How do you get an antibody to hold a surface where greasy side chains, charged groups and exposed backbone lie side by side? Covering hydrocarbon is favorable, but each polar group that loses its water needs a new partner. That is the problem posed by a patch of helix, loop and strand on our target, a stress-response A/B barrel domain-containing protein from Ustilaginomycotina.

Here is the target: MTITHIVSFRYANSVSEAERNKYFDELLALKHTCLRDGKPYIRALVGGCANTSPEGAGKGFDHTFVVTFASADDVKHYLETDDVHMEFASRVKPLLADAFIYDFETVEA

And here is our starting antibody Fv: VH: EVQLVQSGAEVKKPGSSVKVSCKASGYTFTKEYFHWVRQAPGQGLEWIGEIYSPIESTKYNQKFKDRATLTVDKSTSTAYMELSSLRSEDTAVYYCARTGSSDSLVGFAVWGQGTLVTVSS VL: DIQMTQSPSSVSASVGDRVTITCKASQSITRFRAWYQQKPGKSPKLLIYKSGKLQSGVPSRFSDSGSGTDFTLTISSLQPEDFATYFCQQIGLLTETFGGGTKVEIK

A model of the two together, with the target as the first chain:
Amino acid sequence: MTITHIVSFRYANSVSEAERNKYFDELLALKHTCLRDGKPYIRALVGGCANTSPEGAGKGFDHTFVVTFASADDVKHYLETDDVHMEFASRVKPLLADAFIYDFETVEA
Amino acid sequence: EVQLVQSGAEVKKPGSSVKVSCKASGYTFTKEYFHWVRQAPGQGLEWIGEIYSPIESTKYNQKFKDRATLTVDKSTSTAYMELSSLRSEDTAVYYCARTGSSDSLVGFAVWGQGTLVTVSS
Amino acid sequence: DIQMTQSPSSVSASVGDRVTITCKASQSITRFRAWYQQKPGKSPKLLIYKSGKLQSGVPSRFSDSGSGTDFTLTISSLQPEDFATYFCQQIGLLTETFGGGTKVEIK
């Protein structure tokens, strides 16, 4: 079953726009740099760096990413054993004021 | 080698505040990610919060966010935890801790010796 | 917040026994975890991090296993120096959570 993994970041106020953009680009690059058994396994990865939600519905989040995995096993690898992802997460974690993460089995109309 | 040395034991009255210090030594202070954890007598470990010293960003356990304040003094490589509106149930040993590296997603390899804070009338 | 339920709260065991300690996270996804040993009057000591990686100087009789929300620390052959209290930890992006502890006592 395909899994959709949604991640939104709100950075601490002291984090510069240049630094935020650096991490935006690095997260997009994970589509190609994250490997399982020597091969890329992230099916899709898109992101947005401008929250245009009306009425404040975007809740002040700065960046959002939508990541697609082919299976729950790939999600588990991403979250628990993927050294490239874990190294990235370790650098971004101290810069975050808030995060939103929402995972679901994909259902199409 | 990183060492964390904490301030001495304190006896406080209910309603007062306490500020515990944690001095880091044995390394070049570049990226510091300090955690604070407490342990009531005979009880388990309870995470209070963390501070990332380069930008002084903080995160708190929701239980403590209205009473705890974490700060750093980069010039002395010292982290501080202040807890206000003390109650008897705040009696505990307070630890500072850190990962021992720049990796923020590992466990705490380095711990201070602990500071006993006793809150009694 | 994530809750960590640790069981058993205590276990009586003999030298040479296999000891198993379990932690269960309240949410289906636990990103990172660690295990600590604590002796009376001492600060906790890190044993295992990042899903089974041994901290330097920790004997190979300690191991971590499990997936999803359920994680296990195993001591394959208990030694006299292993009588202590053990804690699990979940490491999140925003918060850290410890289990309630398991006291390993001499039988």
């Amino acid at each position: 079953m395909t899994i959709t993994h949604i991640v939104s970041f709100r950075y601490a106020n002291s984090v510069s726009e240049a630094e935020r953009n650096k991490y935006f680009d690095e997260l997009l690059a994970l589509k190609h740099t994250c490997l399982r058994d020597g091969k890329p396994y992230i099916r899709a990865l898109v992101g947005g760096c401008a929250n245009t939600s009306p009425e404040g519905a975007g809740k002040g989040f700065d960046h959002t990413f939508v990541v697609t995995f082919a299976s729950a096993d790939d999600v588990k690898h991403y979250l628990e054993t993927d050294d490239v992802h874990m190294e990235f997460a370790s650098r971004v974690k101290p810069l975050l004021a808030d995060a939103f993460i929402y995972d679901f089995e994909t259902v199409e109309a | 080698e990183v060492q964390l040395v904490q301030s001495g034991a304190e006896v406080k009255k209910p309603g007062s505040s306490v500020k515990v210090s944690c001095k880091a030594s044995g390394y070049t202070f570049t990226k510091e990610y300090f955690h604070w954890v407490r342990q009531a007598p005979g009880q388990g470990l309870e995470w209070i919060g963390e501070i990332y010293s380069p930008i002084e960003s903080t995160k708190y356990n929701q239980k403590f966010k209205d009473r705890a304040t974490l700060t750093v003094d980069k010039s002395t490589s010292t982290a501080y935890m202040e807890l206000s509106s003390l109650r008897s149930e705040d009696t505990a040993v307070y630890y500072c801790a850190r990962t021992g590296s720049s990796d923020s997603l590992v466990g705490f390899a380095v711990w201070g010796q602990g500071t006993l804070v006793t809150v009694s009338s | 917040d994530i809750q960590m339920t640790q069981s058993p709260s205590s276990v009586s065991a003999s030298v040479g026994d296999r000891v198993t300690i379990t932690c269960k996270a309240s949410q289906s996804i636990t990103r990172f975890r660690a295990w600590y040993q604590q002796k009376p009057g001492k600060s906790p000591k890190l044993l295992i991090y990042k899903s089974g990686k041994l901290q330097s100087g920790v004997p190979s009789r300690f191991s971590d296993s499990g997936s999803g929300t359920d994680f296990t620390l195993t001591i394959s052959s208990l030694q006299p120096e292993d009588f202590a209290t053990y804690f699990c930890q979940q490491i999140g992006l925003l918060t850290e959570t410890f289990g309630g502890g398991t006291k390993v006592e001499i039988k």

Every structure and every effect on binding that I describe is a computer prediction, with nothing measured. Binder residues carry HC or LC, for heavy or light chain, and are numbered sequentially along each chain; unprefixed residues are the target's.

At the start, target K93 makes a salt bridge with LC E96 and hydrogen bonds with the backbones of HC S104 and LC G92. HC L105 rests against A89, S90 and K93, while HC Y33 and HC Y52 cover P94. We compare each mutant with the reference, meaning the best design so far.

Under LC I29S, the predicted affinity moves upward. Neither isoleucine nor serine at this CDR-L1 position keeps a contact with the target, but LC L93 now reaches L96. The benefit may be indirect, through how the loops settle. We carry this change forward.

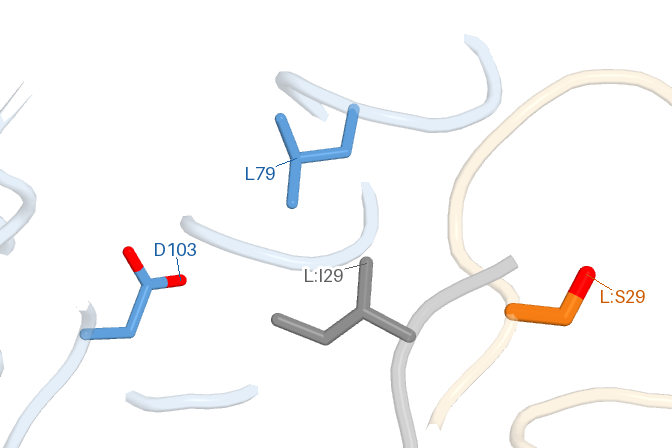
LC I29S with target L79 and D103; in close-ups the old side chain is gray, the new one orange and the target's residues blue. These views use one predicted model apiece and draw its polar contacts as dashes; some don't hold up in repeat predictions, and the text doesn't count them.

When HC D103T/LC T30L is introduced into the reference, modelled binding is greatly weakened. The CDR-H3 threonine only grazes S90, as the aspartate did, and the CDR-L1 leucine newly brushes L79. Meanwhile HC S104 loses its backbone hydrogen bond to K93 and its contact with P94. That may be the cost, though we cannot assign it to either change.

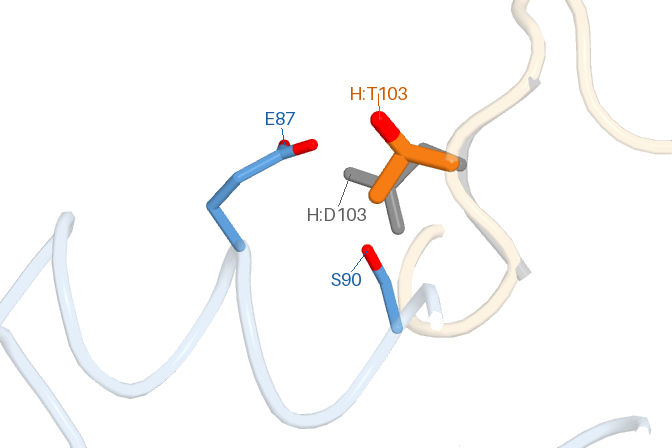
HC D103T with target E87 and S90.

The likely effect of LC T30I is that predicted binding gets neither stronger nor weaker. Neither side chain holds on to the target, and LC L93 leaves L96 at no evident cost. We keep the threonine.

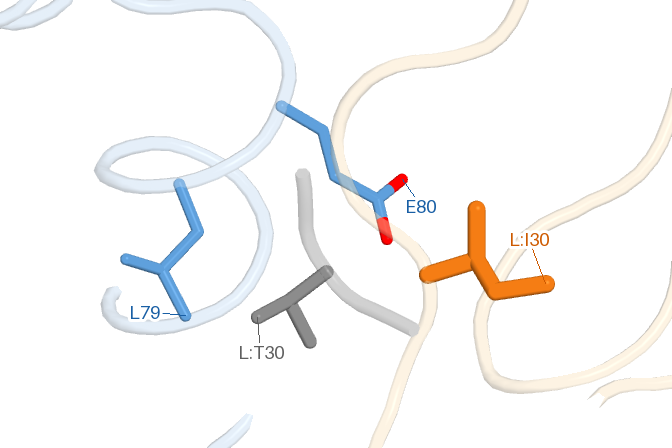
LC T30I with target L79 and E80.

If the binder undergoes HC L105H, we expect its complex to form far less readily. This CDR-H3 leucine lies along the helix at A89, S90 and K93. A flat, polar histidine may suit that surface poorly, but the mutant cannot be placed reliably, so its contacts are unknown.

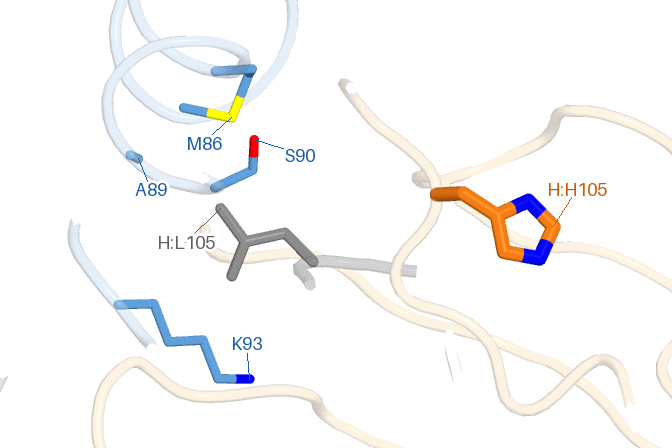
HC L105H laid onto the reference pose, with target M86, A89, S90 and K93.

Predicted affinity for the HC S104A mutant stays about the same. Serine hydrogen bonds to the backbone of S90; alanine has no hydroxyl, but bonds to both S90 and K93 through its own backbone. The hydroxyl seems dispensable, though without a gain we retain serine.

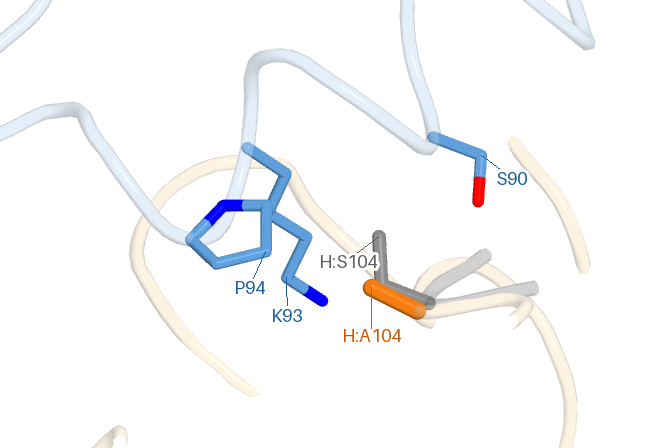
HC S104A with target S90, K93 and P94.

The HC S57Y substitution sharply reduces computed affinity. Serine, in CDR-H2, hydrogen bonds to the backbone of P94. The mutant gives no trustworthy structure, so I can only infer that tyrosine is too bulky this close to the target's main chain.

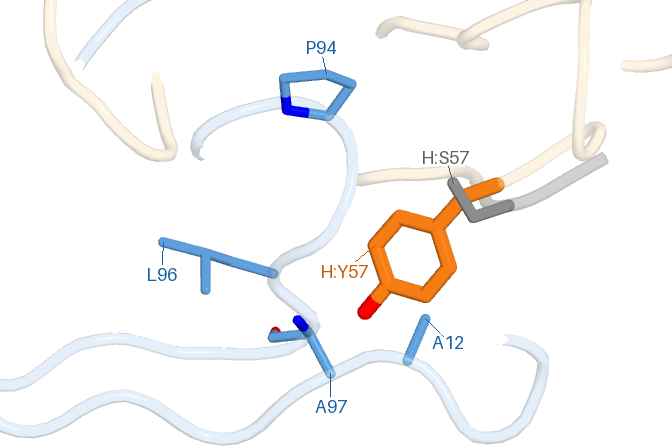
HC S57Y with target A12, P94, L96 and A97.

Under LC I91M, the predicted affinity moves downward. The CDR-L3 isoleucine just skims K93, and methionine makes no lasting contact. HC S104 also leaves P94, and LC L93 leaves L96, suggesting that the branched side chain supports the surrounding loops.

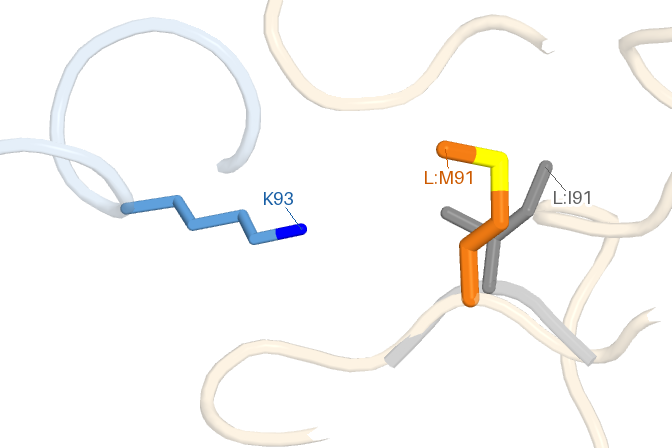
LC I91M with target K93.

When HC Y52L enters the reference, modelled binding is weakened. Leucine still meets P94, but HC Y33 loses K93, HC I55 loses L95, and HC K59 loses its hydrogen bond to the L96 backbone. Perhaps this CDR-H2 ring helps position its neighbors.

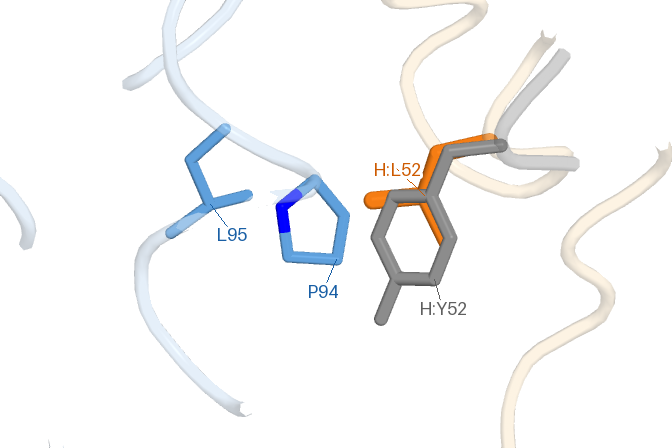
HC Y52L with target P94 and L95.

The expected effect of HC K59W/LC S29H is that binding gets much weaker. The CDR-H2 lysine hydrogen bonds to the backbones of K93 and L96, whereas the serine has no regular partner on the target. Losing those bonds is a plausible cause, but with paired changes and no dependable structure, it remains a guess.

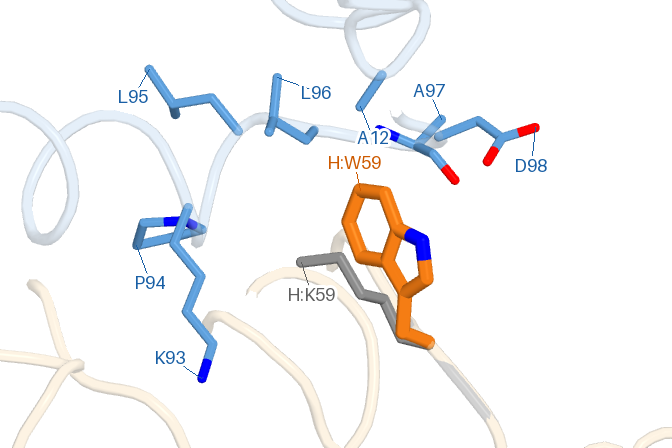
HC K59W laid onto the reference pose, with target A12 and K93 through D98.

If the binder undergoes LC T30D/LC L94W, its complex is predicted to form much less readily. The threonine has no stable target contact, while the CDR-L3 leucine sits against the strand at D98 and A99. Tryptophan could crowd that strand, or aspartate could bring an unwelcome charge. The mutant's placement is too uncertain to tell.

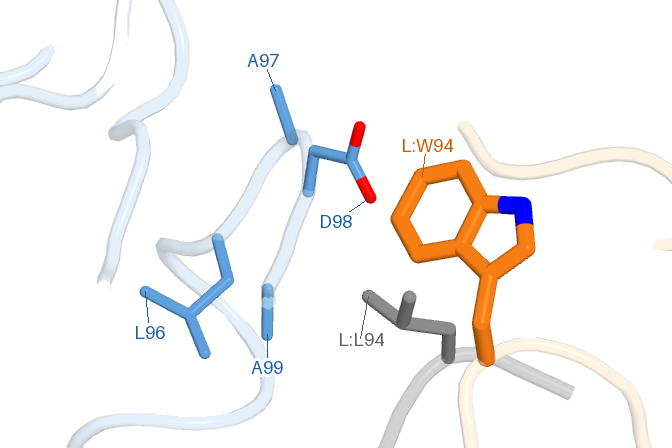
LC L94W laid onto the reference pose, with target L96, A97, D98 and A99.

Predicted affinity for the HC Y52V/HC D103T mutant goes far down, and no convincing binding mode emerges. We remove both the ring against P94 and the aspartate at the edge of S90. Each position has figured in an earlier loss, so either change could contribute.

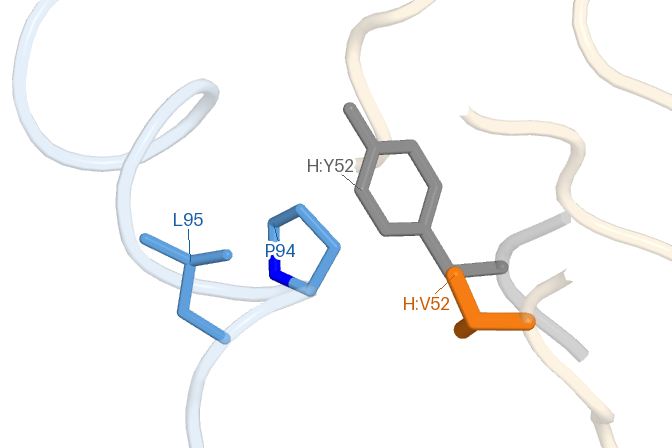
HC Y52V with target P94 and L95.

The HC Y33L substitution enhances computed affinity. Tyrosine, in CDR-H1, touches K93 and P94; leucine keeps only P94. The backbone of HC I55 gains a hydrogen bond to S14, while LC L93 lets go of K93 and L96. The contacts are mixed, but a smaller hydrophobe may fit the proline more comfortably. This mutant becomes the reference.

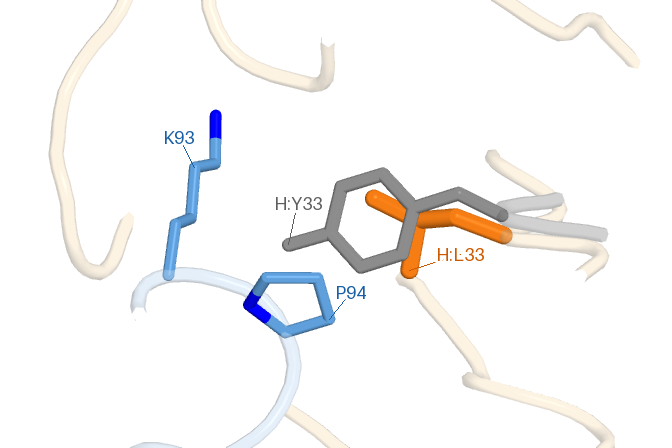
HC Y33L with target K93 and P94.

Under HC S104D, the predicted affinity moves steeply downward. Serine's hydrogen bonds to S90 and K93 and its contact with P94 give way to a glancing touch on S90. HC L105 loses A89 and K93, and although HC E50 gains a salt bridge to K93, the like charge of HC K59 comes close too. A carboxylate cannot donate a hydrogen bond to a backbone carbonyl, so it probably pushes the loop away.

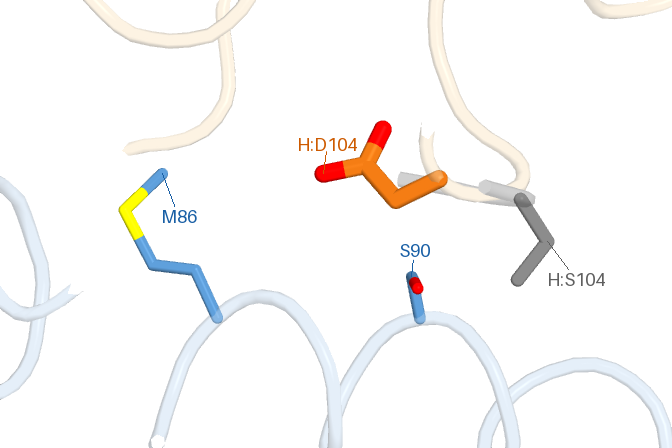
HC S104D, with the reference laid onto the new pose, beside target M86 and S90.

When HC S104A is introduced into the reference, now carrying HC L33, modelled binding is left essentially unchanged. Alanine's backbone again bonds to S90 and K93, apparently making up for the hydroxyl. LC L93 regains K93, and HC I55 loses its bond to S14. Serine stays.

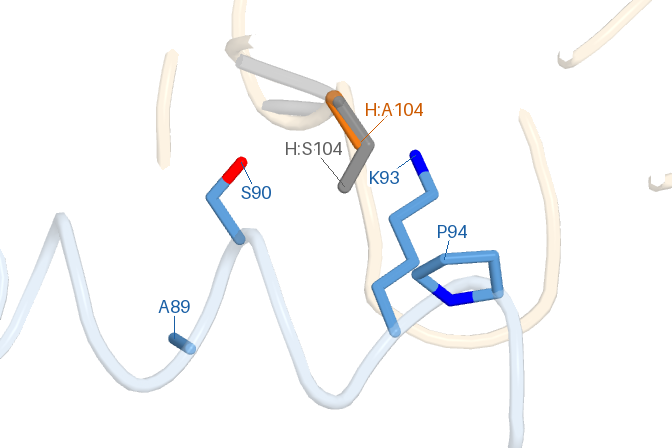
HC S104A with target A89, S90, K93 and P94.

The expected effect of HC S57N/LC F32W is that binding gets stronger. Where serine bonds only to the P94 backbone, asparagine also bonds to that of L96 and touches A12. In CDR-L1, phenylalanine lies on M86; tryptophan instead meets A89 and hydrogen bonds to the L79 backbone. HC L105 takes over M86, HC E50 forms a salt bridge with K93, and LC L93 returns to that lysine. Some contacts go, including the HC S104 bond to K93. Both new side chains offer donors to the target's backbone, which may explain the gain, but neither is tested alone. We carry both forward.

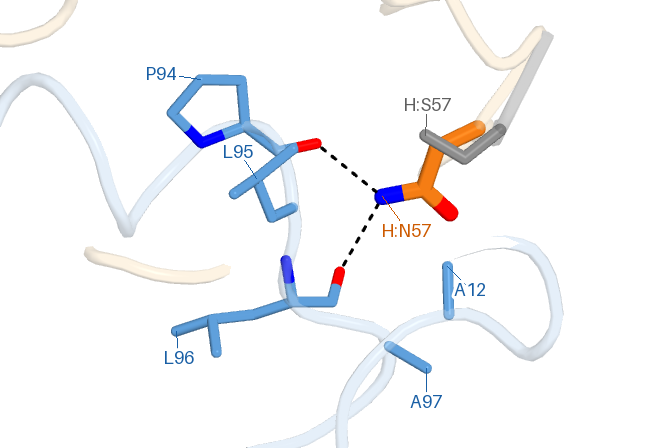
HC S57N with target A12 and P94 through A97.

If the binder undergoes HC L105T, we expect its complex to form less readily. Leucine now covers M86, A89 and S90, and threonine holds none of them, probably being too short and polar. Despite some new packing elsewhere, the hydrogen bonds from HC S104 to S90 and from LC W32 to L79 also disappear.

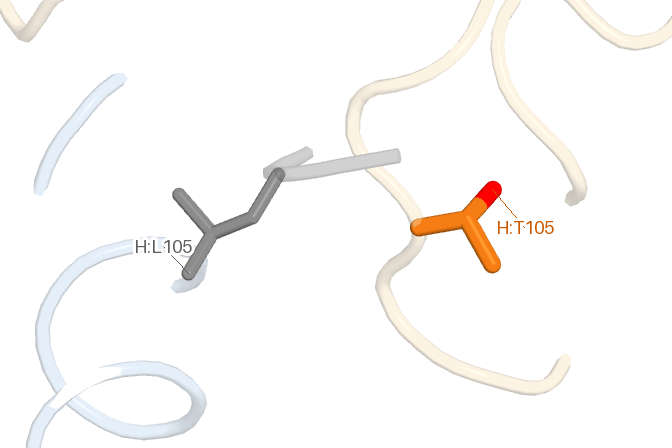
HC L105T, with the reference laid onto the new pose and no target residue close enough to draw.

Predicted affinity for the LC S51K mutant stays about the same. This CDR-L2 serine already hydrogen bonds to E80. Lysine makes a salt bridge instead, and the LC G68 backbone also bonds to E80. The charge pair may only repay the cost of desolvating and ordering a lysine, and the change is not kept.

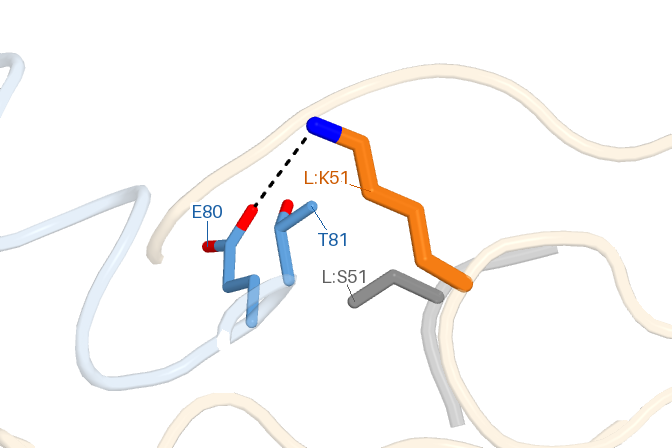
LC S51K with target E80 and T81.

Our best design, then, is HC Y33L/HC S57N/LC I29S/LC F32W, predicted to bind far better than the start, with a confidently modelled interface.

Its sequence is: VH: EVQLVQSGAEVKKPGSSVKVSCKASGYTFTKELFHWVRQAPGQGLEWIGEIYSPIENTKYNQKFKDRATLTVDKSTSTAYMELSSLRSEDTAVYYCARTGSSDSLVGFAVWGQGTLVTVSS VL: DIQMTQSPSSVSASVGDRVTITCKASQSSTRWRAWYQQKPGKSPKLLIYKSGKLQSGVPSRFSDSGSGTDFTLTISSLQPEDFATYFCQQIGLLTETFGGGTKVEIK

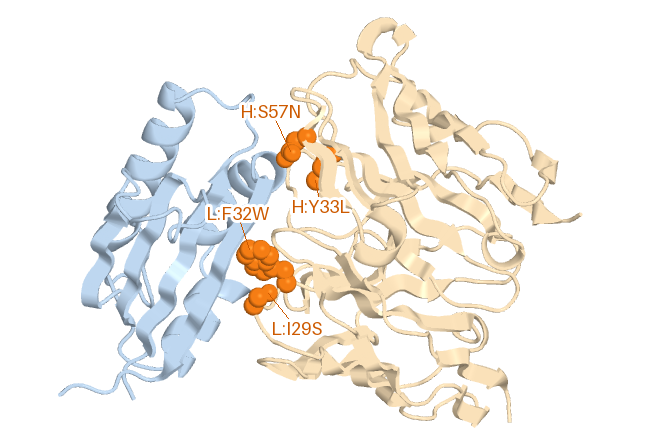
The final complex, with the target pale blue, the binder pale orange and side chains that differ from the start as orange spheres.

So what does this target want? The predictions favor surrounding K93 with acceptors: the carboxylates of HC E50 and LC E96, and the backbone of LC G92. They favor well-sized donors for the target's backbone, with HC N57 at P94 and L96, HC K59 at K93, and LC W32 at L79. At E80, LC R33 supplies a salt bridge, and LC S51 does as well as a lysine.

For the nonpolar surface, they favor HC L105 on the helix, the ring of HC Y52 over P94 and L95, and leucine over tyrosine at HC 33, with LC L93 and LC L94 retained along the strand. Small residues suit two other places: serine or alanine at HC 104, and serine at LC 29, away from direct contact.

They argue against an acid at HC 104, histidine or threonine at HC 105, tyrosine at HC 57, an aliphatic residue at HC 52 and methionine at LC 91. Tryptophan at HC 59 or LC 94 and threonine at HC 103 are also suspect, though we see those only in paired changes.